Nanobody variants against a Roadblock/LAMTOR2 domain-containing protein

Target sequence: MSTALDLITRVRGVRGAMLVSADDGIVIAEQLMEGIKGGAVAALAASLAGRLRRAMEAAGTGTSVFWHLQAEQGALLVVPDGNSSVAGGGGILVVAVAEPDVNIGLVRLELLRVAETVV

Starting nanobody, numbered sequentially along the chain: QVQLVESGGGLVQAGDSLRLSCAASGRKVVADSVGWFRQAPGKERERVASIELLTGRTDYADSVKGRFTISRDNAKRTLYLQMNTLKPEDTAVYYCAALAVTGTTYWGQGTQVTVSS

Folding the sequences together gives this model.
Amino acid sequence: MSTALDLITRVRGVRGAMLVSADDGIVIAEQLMEGIKGGAVAALAASLAGRLRRAMEAAGTGTSVFWHLQAEQGALLVVPDGNSSVAGGGGILVVAVAEPDVNIGLVRLELLRVAETVV
Amino acid sequence: QVQLVESGGGLVQAGDSLRLSCAASGRKVVADSVGWFRQAPGKERERVASIELLTGRTDYADSVKGRFTISRDNAKRTLYLQMNTLKPEDTAVYYCAALAVTGTTYWGQGTQVTVSS
């Protein structure tokens, strides 16, 4: 039983949760409702995370800690893992796919809890 | 691949303190727990201390309770074991471990702790 992803998917309005390698967009683990193309979502999340990191560096605001993309029929919510230091190694993205009216704050909290399990 | 590397072992006298470190490098993994194990010559490897990562709960072997403290610095990807009031019975090779959610256990190479009377 995947306890960590259950915390995210139990939130009303969440359609799926994923752990994604930030370097290459490979899916590490997933719990997705039927019809969600996990591979495509993972690749998109990794690509966007890389671009956001570069943009935030250019703006001088530090690293991204949470981002949310809202669309007509859904939302994508992402927390990078809690290891935001300069330590080496590829990051892990904690990803939720949700209904457009999901409680964003609650999803963010659960994503952050799961991010603490990254070693 | 994630790599775990222990350091801080050595030869000490009974009653002394040591702090072990375990640095993680390479690919990050999602783990259920991290912890310290030890193995004395001729004995089976035993759990010394562990942290359940989703809850933060710690657990200790009875033989080390009150003397050893496990802690974690997530930003440095480092796990610690503070060992106080060391006894000759604590002599062992100490291993750092991460139990990944996939079921795989990743082990460090071990660091020798020797406590002389």

All structures and binding changes here are computed predictions, not measurements.

1. The starting nanobody is the first template, and the replacements are K to R at position 28 and V to I at 29 in CDR1, and E to K at 52 in CDR2. Predicted affinity is essentially unchanged, so the template stays. R28 keeps the salt bridge to target D81 and trades contact with N83 for packing against G91, I92 and V119. I29 retains the backbone hydrogen bond to target V119, and neither side chain at 52 makes steady contact.

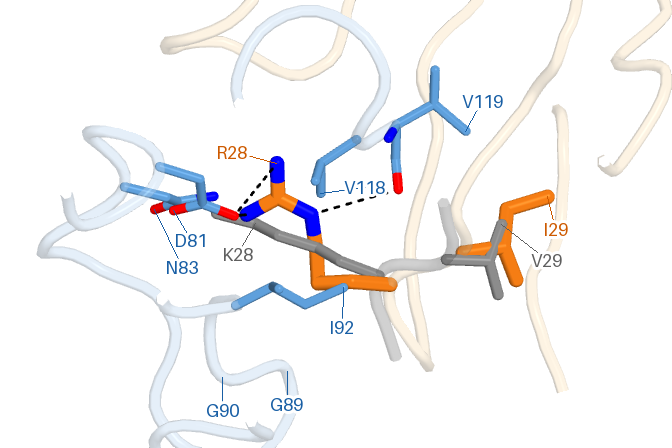
K to R at 28 and V to I at 29 near target D81, N83 and V119, with old side chains gray, new ones orange and target residues blue. Each close-up shows one of several predicted models, with close polar atoms joined by dashes; the text follows the consensus of the predictions, so the two can differ.

2. V to E at position 34, in CDR1, is predicted to impair binding and is dropped. V34 only grazes target V119, whereas E34 packs against it, as does binder A24. Binder R27 loses its salt bridge to target D24. That loss, or a carboxylate against a nonpolar side chain, may outweigh the added contact.

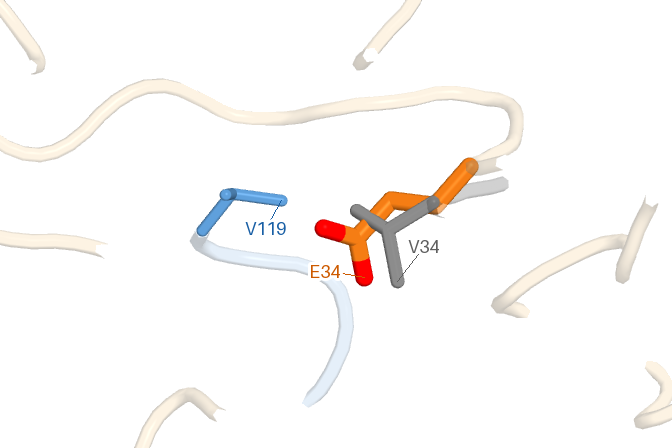
V to E at 34, with target V119.

3. With R to Y at position 27, in CDR1, the variant scores below the template, which stays. A hydrogen bond to target S21 replaces the salt bridge to target D24. Binder R77 gains a salt bridge to target D81 and moves its backbone hydrogen bond from V119 to V118. These new contacts apparently do not compensate for removing arginine from this loop.

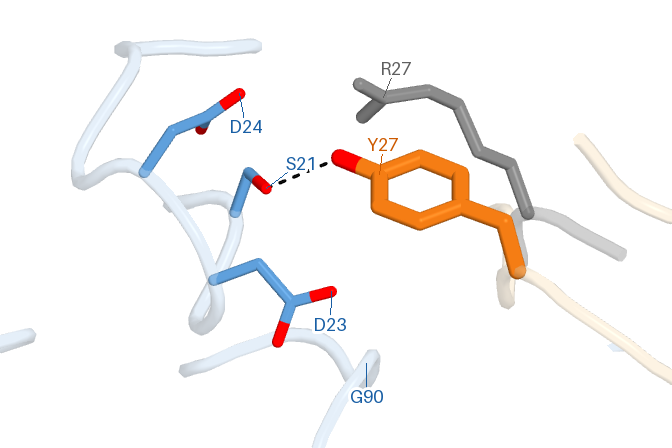
R to Y at 27, with target S21 and D24.

4. The variant combines K to S at position 28, V to I at 29 and A to V at 31, all in CDR1. Predicted affinity is much higher, and it becomes the template. S28 gives up the salt bridge but hydrogen-bonds to target D81 and N83, pairs backbone to backbone with G90, and packs against G91 and I92. I29 and V31 keep their backbone bonds to target V119 and T117, and V31 adds packing on V119.

Elsewhere, binder G26 forms a backbone hydrogen bond to target N83, R27 leaves target D24 for G90, and framework R72 gains a salt bridge to target E116. A small polar residue may let the loops approach more closely, though this variant alone cannot divide the credit among its replacements.

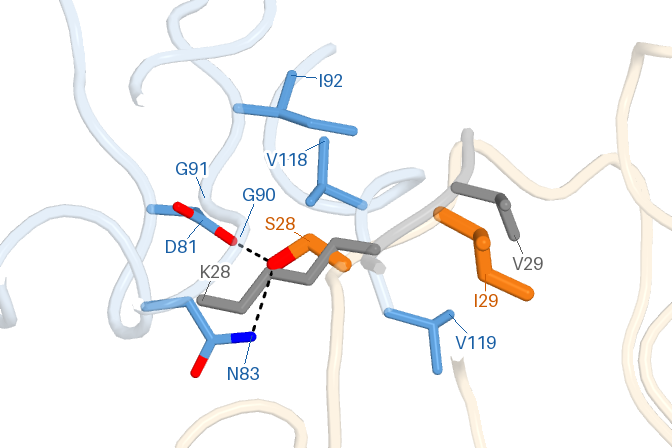
K to S at 28 and V to I at 29, with target D81, N83, G90 and V119.

5. R to Y at position 27, S to P at 28 and T to Y at 102, in CDR3, together score far below the template and are discarded. The pose shifts, with Y27 against target S21 and I28, and Y102 against M1. P28, which has neither a hydroxyl nor a backbone NH, loses serine's hydrogen bonds and retains only packing on target I92. Binder G26 lets go of target N83, and L54 leaves T3 and A4. Proline is a plausible cause, but is not tested alone.

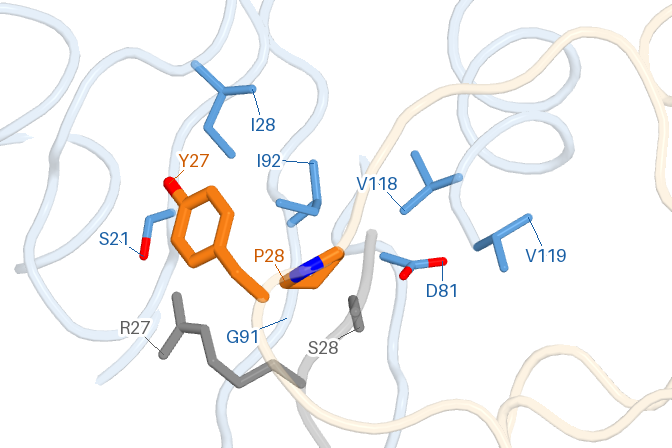
S to P at 28 and R to Y at 27, with target S21, I28 and I92.

6. S to K at position 28 restores the original residue, and predicted affinity is much lower. The salt bridge to target D81 returns, but the hydrogen bonds to N83 and G90 disappear, along with the contacts of binder G26 and R27. New contacts from binder V30 to target I92 and from D32 to M1 do not make up the difference. This isolates serine's value: a close hydrogen-bonded fit seems to matter more here than a charge pair. The template keeps S28.

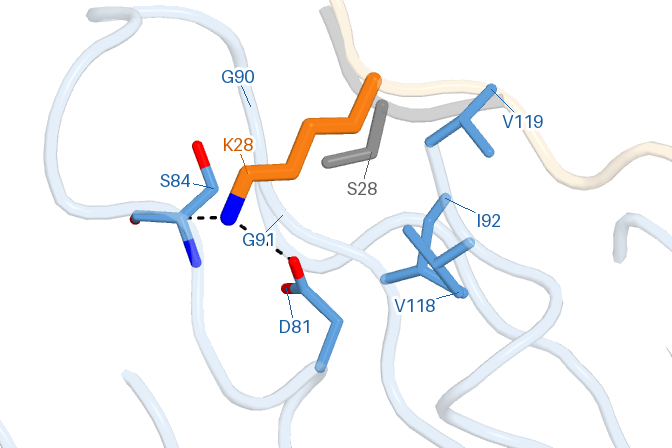
S to K at 28, with target D81, G90 and V119.

7. L to A at position 54, in CDR2, is predicted to impair binding severely. In the template, L54 lies against target helix residues T3, A4, L7 and T117. The alanine variant has no reliable modelled pose, so its contacts cannot be read. A methyl group is probably too short to cover this largely nonpolar patch, and leucine stays.

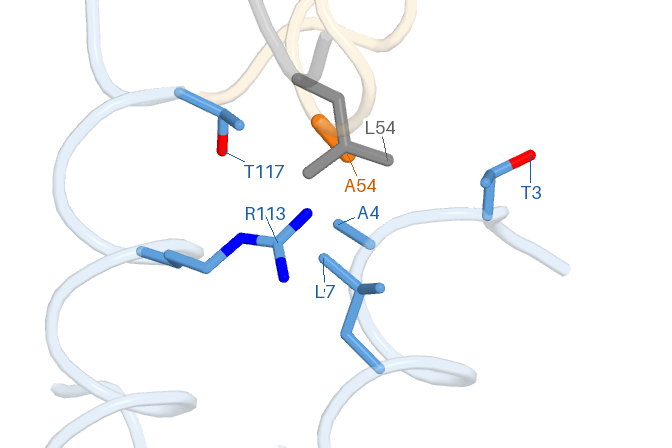
L to A at 54, with target T3, A4, L7 and T117.

8. For V to W at position 30, in CDR1, predicted affinity is higher. V30 packs only on target L19, while W30 also reaches A29 and T117 and hydrogen-bonds to T117. The indole offers a broad nonpolar face and an NH donor, which appear to suit this site even though binder L54 loses contact with target T3. This variant is the new template.

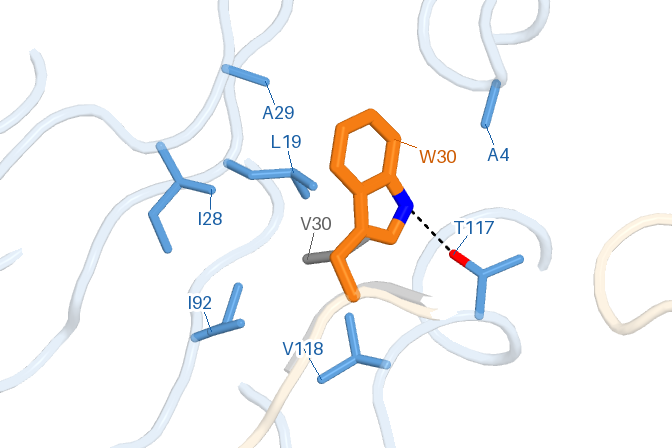
V to W at 30, with target L19, A29 and T117.

9. The replacements are W to Y at position 30, V to F at 31 and L to H at 53, in CDR2. The variant scores far below the template and is set aside, with no dependable placement on the target. All the replaced residues contact target T117, and V31 also packs on V119. Changing their shapes together may disrupt that cluster, but no single replacement can be blamed.

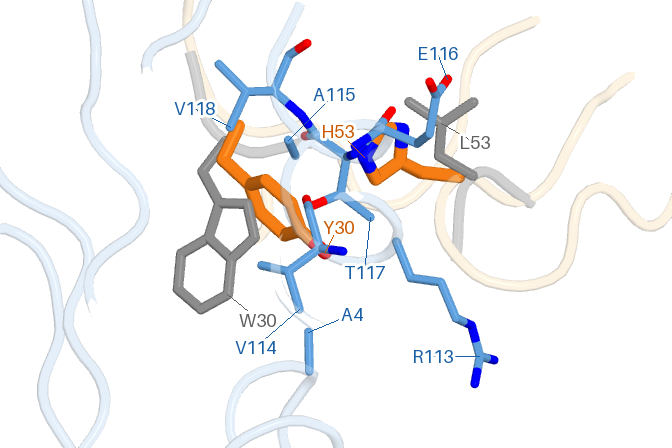
W to Y at 30 and L to H at 53, laid onto the template's pose, with target A4, E116 and T117.

10. D to N at position 32, in CDR1, leaves predicted affinity about level. Neither residue contacts the target steadily, which fits the small consequence of removing this charge. The template retains D32.

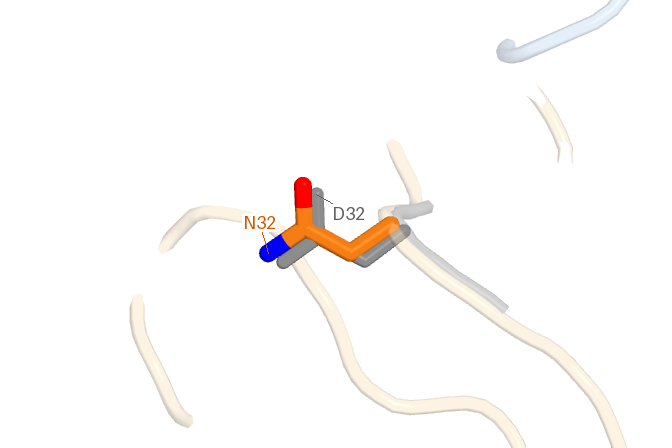
D to N at 32, with no target residue close enough to draw.

11. Combining R to D at position 27, S to Y at 28 and V to S at 31 gives much lower predicted affinity. D27 loses the contact with target G90. Y28 packs on target G91, I92 and V118 without serine's hydrogen bonds, and binder G26 releases target N83. S31 keeps the backbone bond to target T117 but no longer packs on V119, which binder V34 now touches. The losses probably add up, and the template is unchanged.

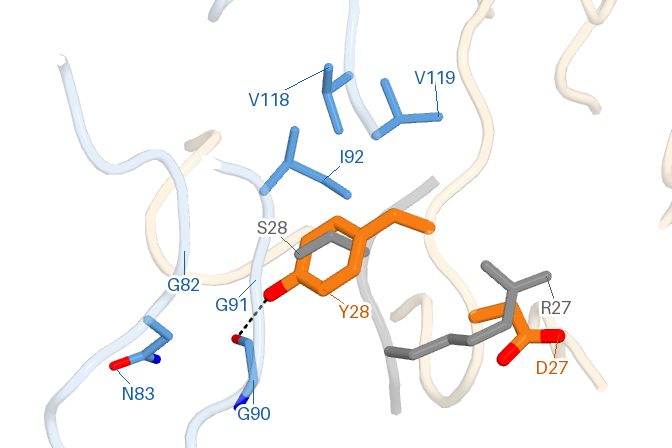
S to Y at 28 and R to D at 27, with target N83, G90 and I92.

12. I to T at position 29, W to D at 30 and L to Y at 53 are together predicted to impair binding greatly, and none is kept. The pose is too uncertain to interpret. Aspartate would put a charge where W30 covers target L19 and A29, a likely penalty, although the changes beside target V119 and T117 could also contribute.

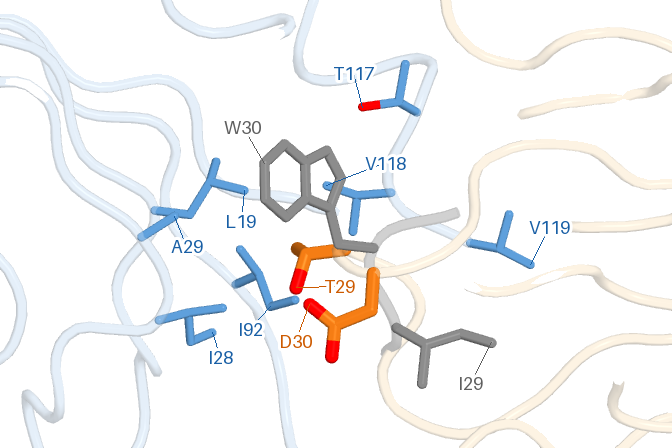
W to D at 30 and I to T at 29, laid onto the template's pose, with target L19, A29, T117 and V119.

13. With S to M at position 28, I to L at 29 and L to F at 53, the variant scores far below the template, which stands. No convincing complex emerges. Methionine cannot reproduce the hydroxyl's hydrogen bonding near target D81 and N83, but its effect is not separable from the other replacements.

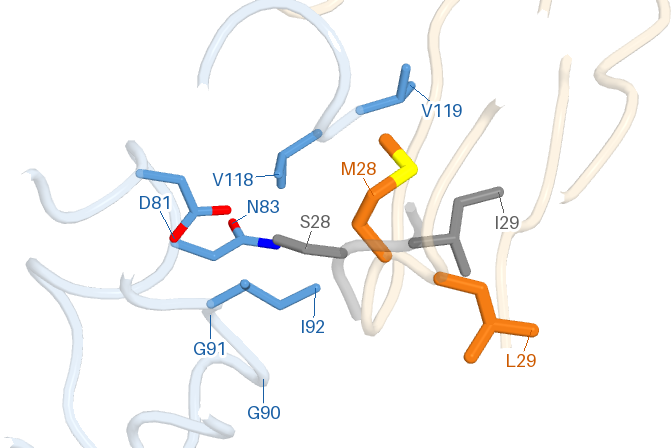
S to M at 28 and I to L at 29, laid onto the template's pose, with target D81, N83 and V119.

14. T to D at position 102, in CDR3, is predicted to improve binding, and the variant becomes the template. Neither threonine nor aspartate has a steady partner on the target, so the contacts do not explain the gain.

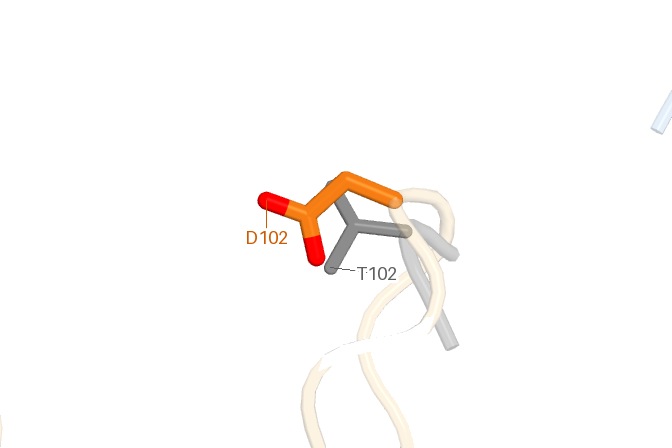
T to D at 102, with no target residue close enough to draw.

15. The variant carries G to L at position 26, S to I at 28 and I to L at 29. Predicted affinity is much lower, and the template stays. The pose shifts: binder I28 takes over the backbone bond to target V119 from position 29, while L29 packs on L19 and V118. L26 loses the bond to target N83, serine's network is gone, and binder W30 leaves target T117 and touches T3. CDR1 appears to slip out of register along the target's tail.

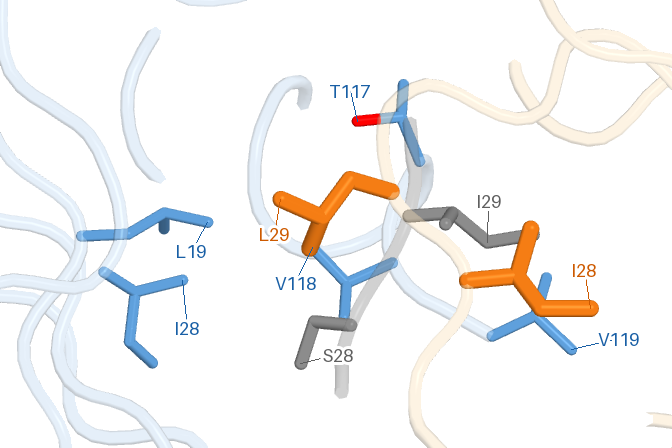
S to I at 28 and I to L at 29, with the old binder laid onto the new pose beside target L19, V118 and V119.

16. W to Y at position 30, on its own, scores far below the template. Y30 still packs on target L19, A29 and T117 and adds A4, but loses the hydrogen bond to T117 and the contact W30 makes with M1 in this template. An aromatic ring alone seems insufficient, with the indole's shape and donor position probably mattering. W30 is retained.

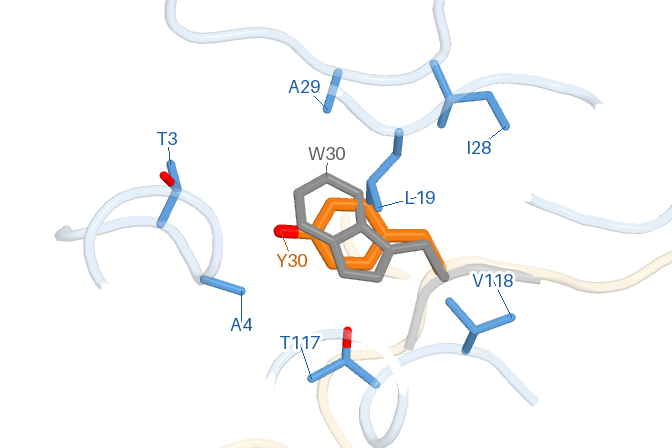
W to Y at 30, with target A4, L19, A29 and T117.

17. S to V at position 28 is predicted to impair binding sharply, and the model cannot place the variant with confidence. Valine is only modestly larger, but is branched and lacks a hydroxyl. This suggests that the site by target D81, N83 and G90 needs polarity as well as compactness. The template keeps serine.

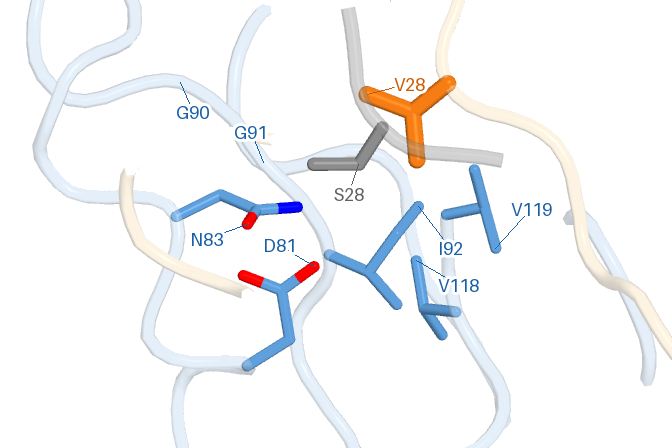
S to V at 28, with target D81, N83 and G90.

The best design is variant 14, which carries S28, I29, W30, V31 and D102. It has a confidently modelled interface and much higher predicted affinity than the starting nanobody.

Final sequence: QVQLVESGGGLVQAGDSLRLSCAASGRSIWVDSVGWFRQAPGKERERVASIELLTGRTDYADSVKGRFTISRDNAKRTLYLQMNTLKPEDTAVYYCAALAVDGTTYWGQGTQVTVSS

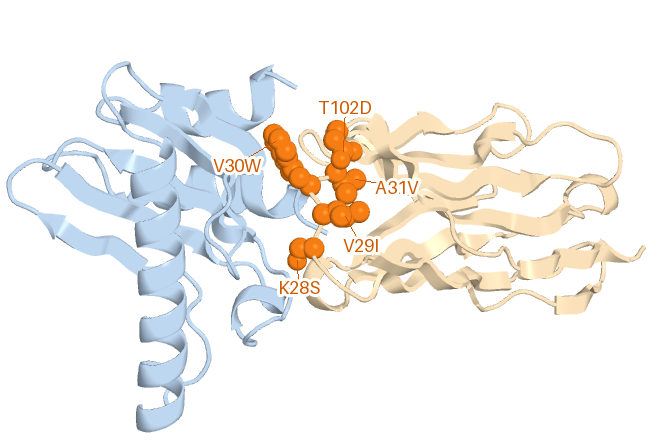
The whole final complex, with the target pale blue, the binder pale orange and side chains that differ from the start as orange spheres.

The predictions favor a binder whose CDR1 pairs backbone to backbone with the target's tail, through position 29 to V119 and position 31 to T117. Isoleucine and valine fill these positions, though neither is tested alone. The clearest preferences are a small hydroxyl-bearing serine at 28 for target D81, N83 and G90, tryptophan at 30 to cover L19 and A29 and hydrogen-bond to T117, and leucine at 54 for the helical patch around A4 and L7. Binder G26, R27 and L53 and framework R72 and R77 supply supporting contacts, and aspartate at 102 is favored for reasons that remain unclear.

The predictions disfavor lysine or valine at 28, tyrosine at 30 and alanine at 54, as well as tyrosine at 27 and glutamate at 34 in the starting background. Proline and bulky residues at 28 also fare poorly, though only in combination with other replacements. Extra packing or a salt bridge is not expected to help binding if it costs CDR1 its close hydrogen-bonded fit.